A tyrosine on a helix of the SpoIIAA-like protein from Eubacteriales is the landmark of the site considered here, offering a broad ring for packing and a hydroxyl for hydrogen bonding. The protein's partner is a helical minibinder of 88 residues. All structures and binding outcomes described are computational predictions, and none comes from an experiment.

Target sequence: MLKKSPSGSLCPYYYRGGELHPLHYGSYHDDMDKLSRVIDAEEVFILSTSSPGGRHVWIDLYENNFTDSMIIKLSQHIVNISPKVSKMALVGCSKKVFNKIIKQLYDMDCNLAGQIKLFDDPEISKDWLVGRTCSKGWER

Starting binder sequence: MKRLTEAEAAEVLREIDEDDDEAIEELLRRVTEEEKERFLRRYGDDPEARRKFRRALREYYRRLMEEYPEYAEAFREDLEEWEREFYQ

The predicted pose of the binder on its target:
Amino acid sequence: MLKKSPSGSLCPYYYRGGELHPLHYGSYHDDMDKLSRVIDAEEVFILSTSSPGGRHVWIDLYENNFTDSMIIKLSQHIVNISPKVSKMALVGCSKKVFNKIIKQLYDMDCNLAGQIKLFDDPEISKDWLVGRTCSKGWER
Amino acid sequence: MKRLTEAEAAEVLREIDEDDDEAIEELLRRVTEEEKERFLRRYGDDPEARRKFRRALREYYRRLMEEYPEYAEAFREDLEEWEREFYQ
């Protein structure tokens, strides 16, 4: 049955024959309270559904003015959903924000090395999630 | 993992042996990046606290880079920035 998640993702969603789960957390700008509520609702959705073998999660973070408290919130969210996730691709945040997220995961004793990556290109990130290799810049 | 306030961290630090790098590293995991900065600036004038935090930051980043080798260069740069602050 086709469902729409709280962040707006169609479930199931297929990219080039591979299933992935988009998390539409972008374009909240300074409204971090609203983003926090969307994240909370999406977390309940993810944890309440079956995910044999783990989800391929795509996280859209474009056009947000992250506070440090929201970086902590997002990192806790990643920890909370990680038992249901095999790979996570992040797009739309800075390397500085991404590095803060990695430090938070370390602080929370959550090892996702090799499973979480930041990409500049959303299409390359989706190729990585579904196991398709693009010869351009993806593996770099 | 339970987060500690700056005041709670200071009390724990007083009780930890100076040579117990694992305990000091674990303390750093329990405070936020902002609290680490504020704590180090506030207690950085105390030579014993300064030595403990410098060693703790080195151990923290060493373990972080071991766990996430794909991002080690960025974390090495972070540590170098902290090292420069302690020499100032």

In the starting model this tyrosine, target Tyr106, is surrounded by binder Glu25, Arg29, Tyr60, Arg63, Leu64 and Glu67. Nearby, target Lys103 pairs with binder Glu33 and Asp78, while target Ile102 meets binder Tyr68, Tyr71 and Phe75. Each variant is compared with the working design, the best sequence up to that point.

## Position 63

The arginine 63 to lysine variant is predicted to lose much of its affinity. Binder Arg63 rests against target Tyr106, whereas the lysine variant cannot be placed reliably on the target. The charge is conserved, and the original contact hardly explains so large an effect.

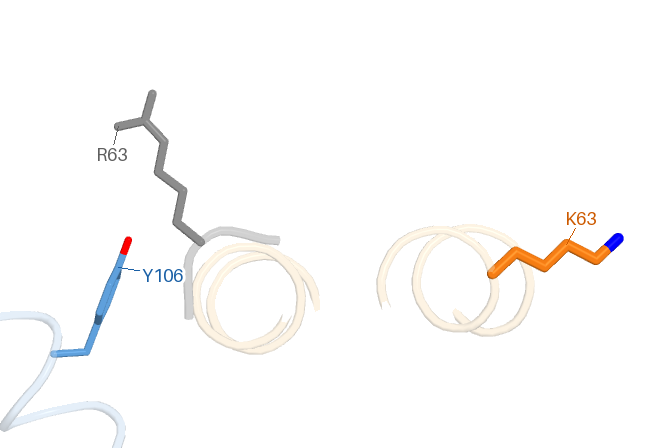
Arginine 63 to lysine, overlaid on the earlier pose, with the old side chain gray, the new one orange and target Tyr106 blue. The close-ups each come from a single predicted structure, whose polar contacts are dashed; only those that persist from model to model count as bonds in the text.

## Position 70

With glutamate 70 changed to histidine, predicted binding falls sharply. The glutamate hydrogen bonds to the backbone of target Gly114, and no dependable complex emerges with histidine. A carboxylate may suit this loop backbone better than a largely neutral ring.

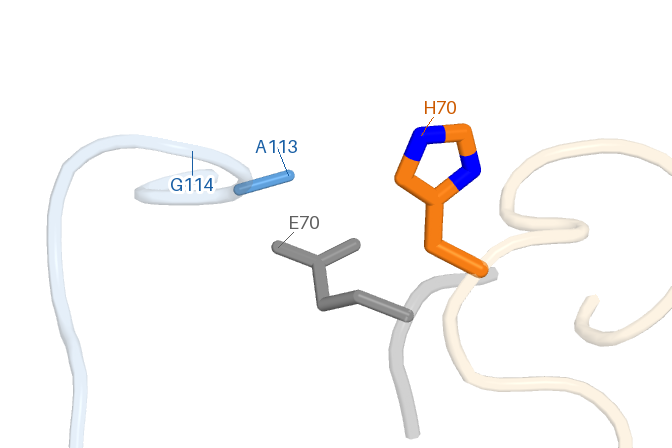
Glutamate 70 to histidine, overlaid on the earlier pose, beside target Ala113 and Gly114.

## Position 75

According to the prediction, phenylalanine 75 to tyrosine makes the binder far worse at holding the target. The phenyl ring lies against target Asn99, Ile102 and Lys103, but the variant's placement is uncertain. The added hydroxyl may be costly to bury there.

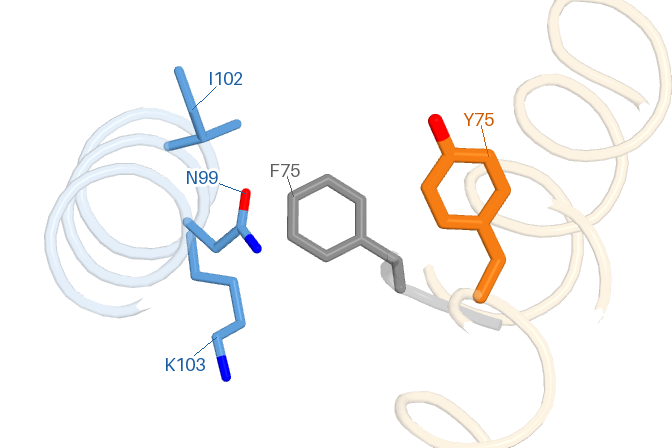
Phenylalanine 75 to tyrosine, overlaid on the earlier pose, with target Asn99, Ile102 and Lys103.

## Positions 67 and 86

If glutamate 67 is changed to alanine and phenylalanine 86 to tyrosine, the binder is expected to bind more strongly. Alanine keeps the contact with target Tyr106 but no longer reaches Asn111, and binder Arg29 loses a hydrogen bond to Tyr106. Position 86 makes no lasting target contact with either ring. These contacts do not explain the gain, and both changes enter the working design.

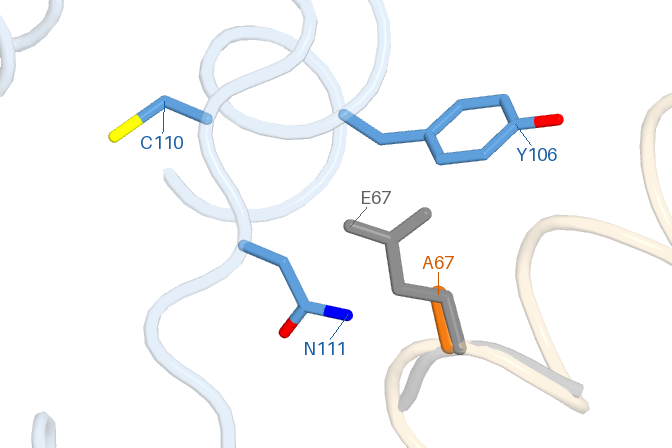
Glutamate 67 to alanine, with target Tyr106, Cys110 and Asn111.

## Positions 29 and 64

Given arginine 29 to methionine and leucine 64 to glutamine, the binder is predicted to bind far worse. Arg29 forms a salt bridge with target Asp109 and a hydrogen bond to the Tyr106 backbone, while Leu64 covers target Lys103 and Tyr106. The variant has no reliable binding geometry. Either the lost charge or the polar amide at a packing position could be responsible.

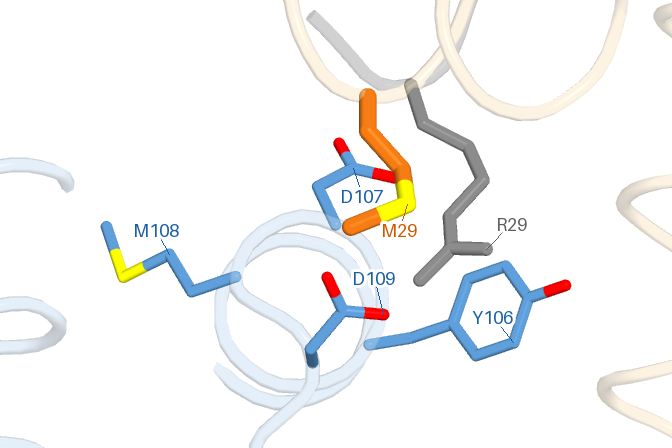
Arginine 29 to methionine, overlaid on the earlier pose, with target Tyr106, Asp107, Met108 and Asp109.

## Position 25

The glutamate 25 to phenylalanine variant loses predicted affinity. Both side chains only graze target Tyr106. Binder Arg3 gains a salt bridge to target Asp107, but binder Arg29 and Tyr71 lose their packing against target Tyr106 and Ile102, respectively. The new ring seems to disturb the interface while adding little itself.

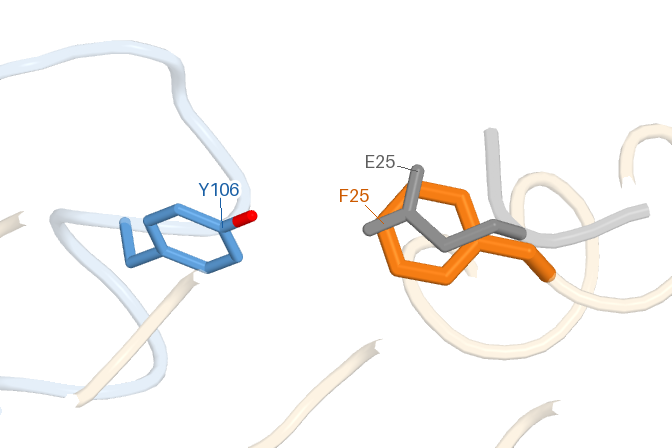
Glutamate 25 to phenylalanine, beside target Tyr106.

## Positions 3 and 25

With arginine 3 changed to glycine and glutamate 25 to lysine, computed binding drops steeply. Glycine gives up the hydrogen bond to target Gln104. Lys25 settles against target Tyr106 while binder Arg29 ceases to pack there, perhaps because the positive side chains repel each other. New contacts from binder Tyr61 and Glu70 evidently do not compensate, and the effects of the two changes cannot be separated.

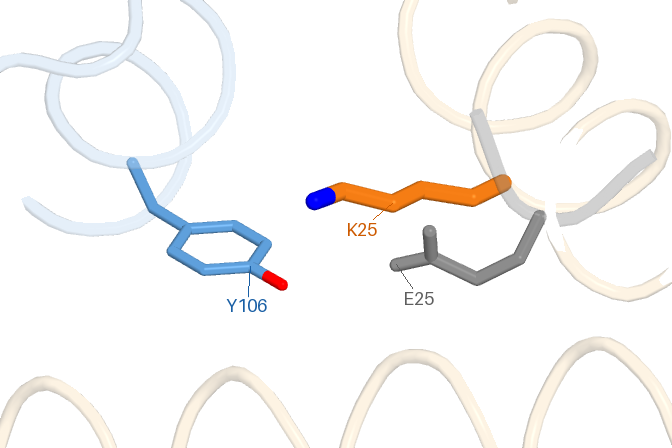
Glutamate 25 to lysine, beside target Tyr106.

## Position 33

According to the prediction, glutamate 33 to aspartate makes the binder better at holding the target. Both acids form a salt bridge with target Lys103, so the contacts alone do not account for the difference. The shorter side chain may give up less freedom of movement on pairing. Asp33 joins the working design.

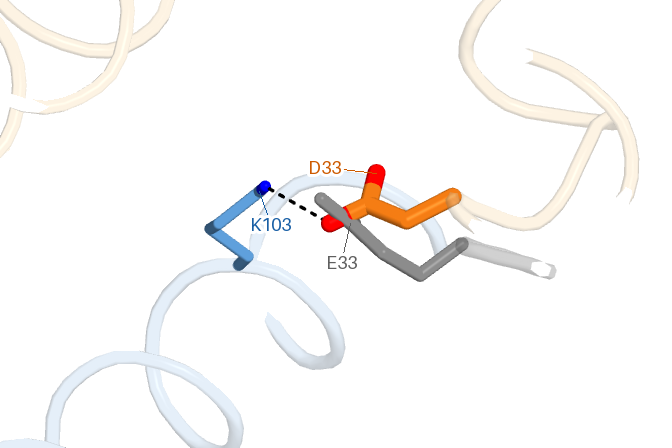
Glutamate 33 to aspartate, beside target Lys103.

## Positions 63 and 75

If arginine 63 is changed to aspartate and phenylalanine 75 to tryptophan, binding is expected to be much weaker. Position 63 only brushes target Tyr106 before and after, and tryptophan meets the same target residues as phenylalanine. Binder Glu70, however, loses a salt bridge to target Lys117. The reversed charge or the bulkier ring may shift the fit.

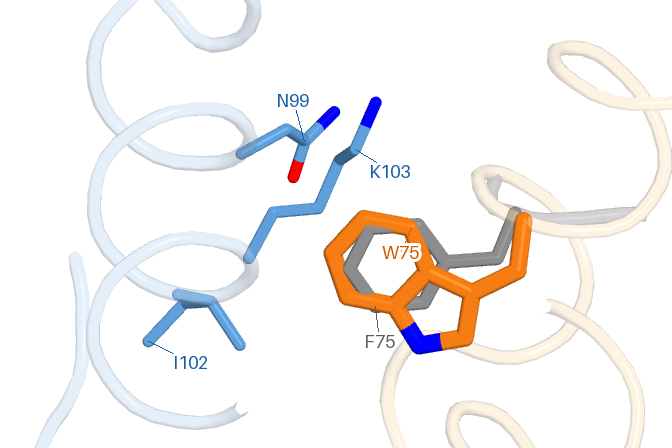
Phenylalanine 75 to tryptophan, with target Asn99, Ile102 and Lys103.

## Positions 60 and 71

Given tyrosine 60 to lysine and tyrosine 71 to leucine, the binder is predicted to bind far worse. Lys60 replaces a hydrogen bond to target Asp107 with a salt bridge, but loses contact with Lys103. Leu71 still touches target Phe98 and Ile102, yet lacks the hydroxyl to bond with the Ile116 backbone. The bridge from binder Arg29 to target Asp109 also disappears. The lost polar contacts plausibly outweigh those gained, although neither change is tested alone.

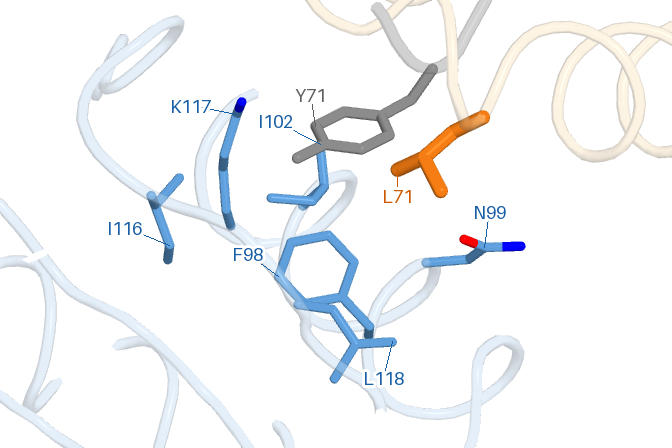
Tyrosine 71 to leucine, with target residues including Phe98, Ile102 and Ile116.

## Position 78

The aspartate 78 to asparagine variant suffers a large loss of predicted affinity. The aspartate forms a salt bridge with target Lys103, and the amide version yields no trustworthy complex. Because the side chains are nearly the same size, the negative charge is probably what matters.

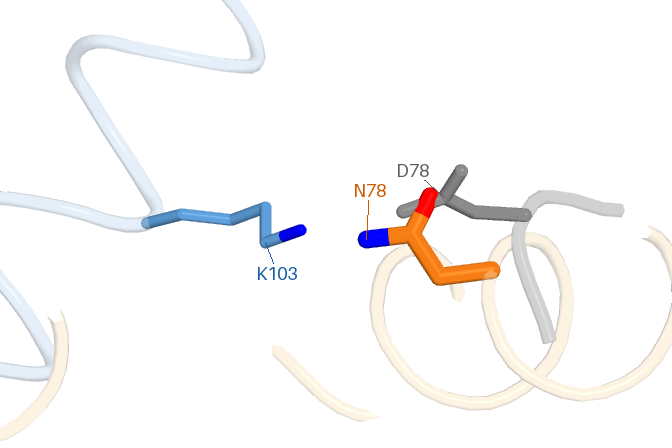
Aspartate 78 to asparagine, overlaid on the earlier pose, beside target Lys103.

## Positions 68 and 71

With tyrosine 68 changed to leucine and tyrosine 71 to phenylalanine, modelled binding declines greatly. Tyr68 hydrogen bonds to the target backbone at Cys110 and Leu112, and Tyr71 does so at Ile116. Neither new side chain can make such bonds, which may be why the binder finds no well-defined position.

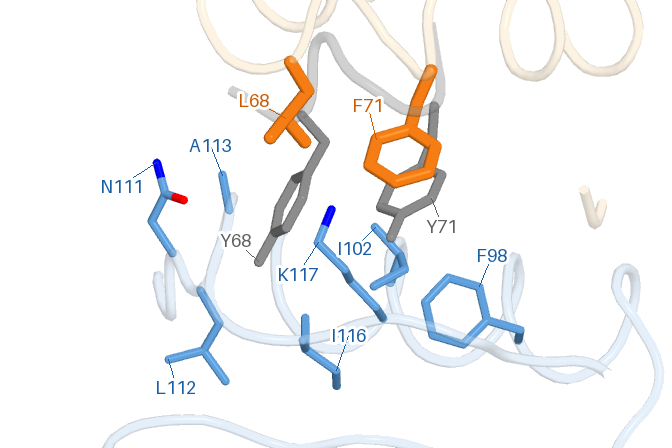
Tyrosine 68 to leucine and tyrosine 71 to phenylalanine, overlaid on the earlier pose, with target residues including Phe98, Ile102, Leu112 and Ile116.

## Positions 68 and 75

According to the prediction, tyrosine 68 to arginine with phenylalanine 75 to tyrosine leaves the binder far less able to hold the target. Both original rings lean on target Ile102, and the variant's contacts cannot be assigned with confidence. Tyr75 alone is already damaging in the starting design, so this result says little about arginine.

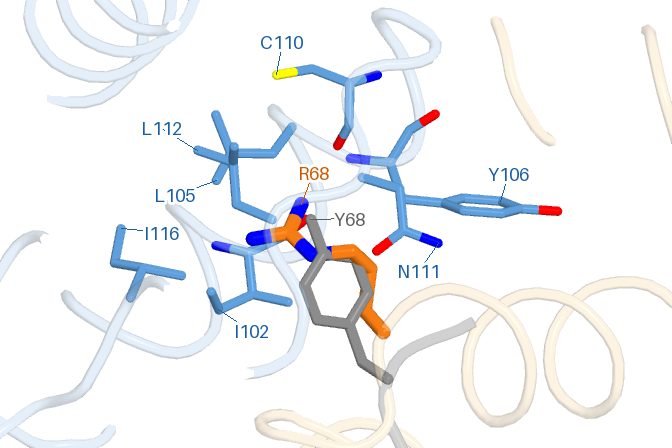
Tyrosine 68 to arginine, overlaid on the earlier pose, with target residues including Ile102, Cys110 and Leu112.

## Position 64

If leucine 64 is changed to threonine, the binder is expected to bind much less strongly. Leucine spans target Lys103 and Tyr106, whereas threonine reaches only Tyr106. Binder Glu70 also loses its bridge to target Lys117. A short, polar side chain probably fills this space poorly.

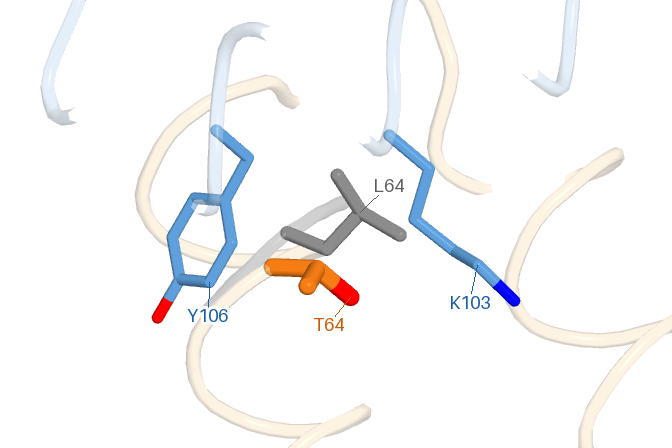
Leucine 64 to threonine, with target Lys103 and Tyr106.

## Positions 24 and 67

Given isoleucine 24 to leucine and alanine 67 to glutamate, the binder is predicted to bind better. The restored glutamate reaches target Asn111 as well as Tyr106, while neither residue at position 24 consistently touches the target. Binder Tyr68 loses packing against target Leu112, and binder Glu70 its bridge to Lys117. Since position 67 has now changed in both directions within favorable pairs, the gain cannot be assigned to glutamate. Both changes are carried forward.

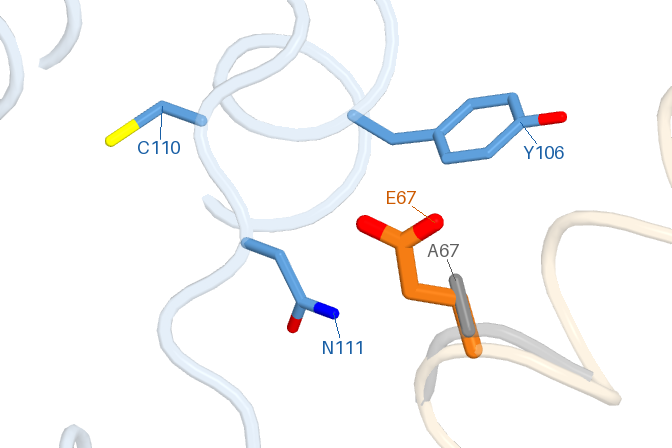
Alanine 67 to glutamate, with target Tyr106, Cys110 and Asn111.

## Position 68

The tyrosine 68 to phenylalanine variant is predicted to lose affinity. The ring still meets target Ile102 and Ala113 and adds Tyr106, but the hydrogen bonds to the Cys110 and Leu112 backbone vanish. Binder Glu70 and Tyr71 lose their bonds to the target backbone too, suggesting that the hydroxyl helps align this whole binder loop.

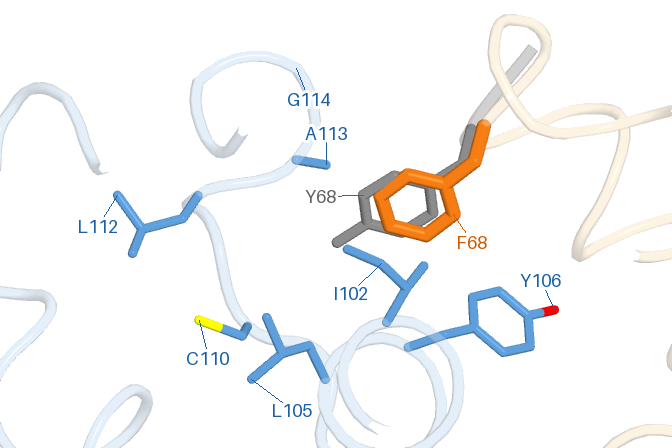
Tyrosine 68 to phenylalanine, with target residues including Ile102, Tyr106, Cys110, Leu112 and Ala113.

## The preferred design and its interface

The best design of the series differs from the start by isoleucine 24 to leucine, glutamate 33 to aspartate and phenylalanine 86 to tyrosine. Its predicted binding is far better, and its interface is modelled with confidence.

Final binder sequence: MKRLTEAEAAEVLREIDEDDDEALEELLRRVTDEEKERFLRRYGDDPEARRKFRRALREYYRRLMEEYPEYAEAFREDLEEWEREYYQ

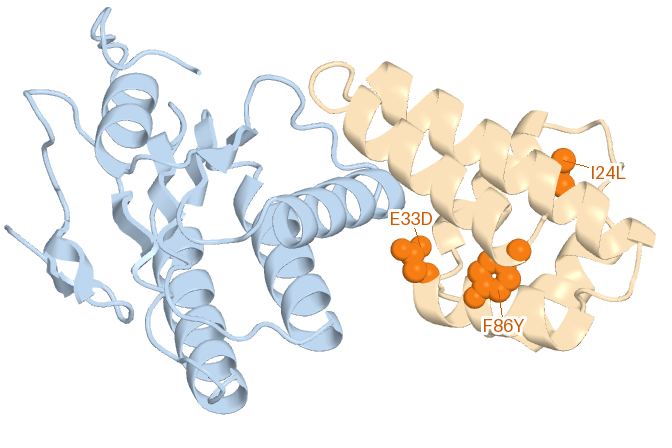
The final complex, with the target pale blue, the binder pale orange and the side chains that differ from the start as orange spheres.

Along the target helix, the predictions favor nonpolar packing bordered by complementary charges. Binder Leu64 and Phe75 supply the packing, and aspartates at 33 and 78 pair with target Lys103. Binder Arg29 and Tyr60 engage target Tyr106 and its acidic neighbors, although their value is inferred only from paired changes. Along the adjoining target loop and strand, the predictions favor side chains that hydrogen bond to backbone: tyrosine at 68, glutamate at 70 and, less directly tested, tyrosine at 71. Position 67 accommodates either alanine or glutamate.

The predictions disfavor neutralizing binder Asp78, shortening Leu64 to threonine, replacing Glu70 with histidine or placing phenylalanine at 25. They also argue against several apparently conservative changes, namely lysine for Arg63, adding a hydroxyl to Phe75 and removing the hydroxyl from Tyr68.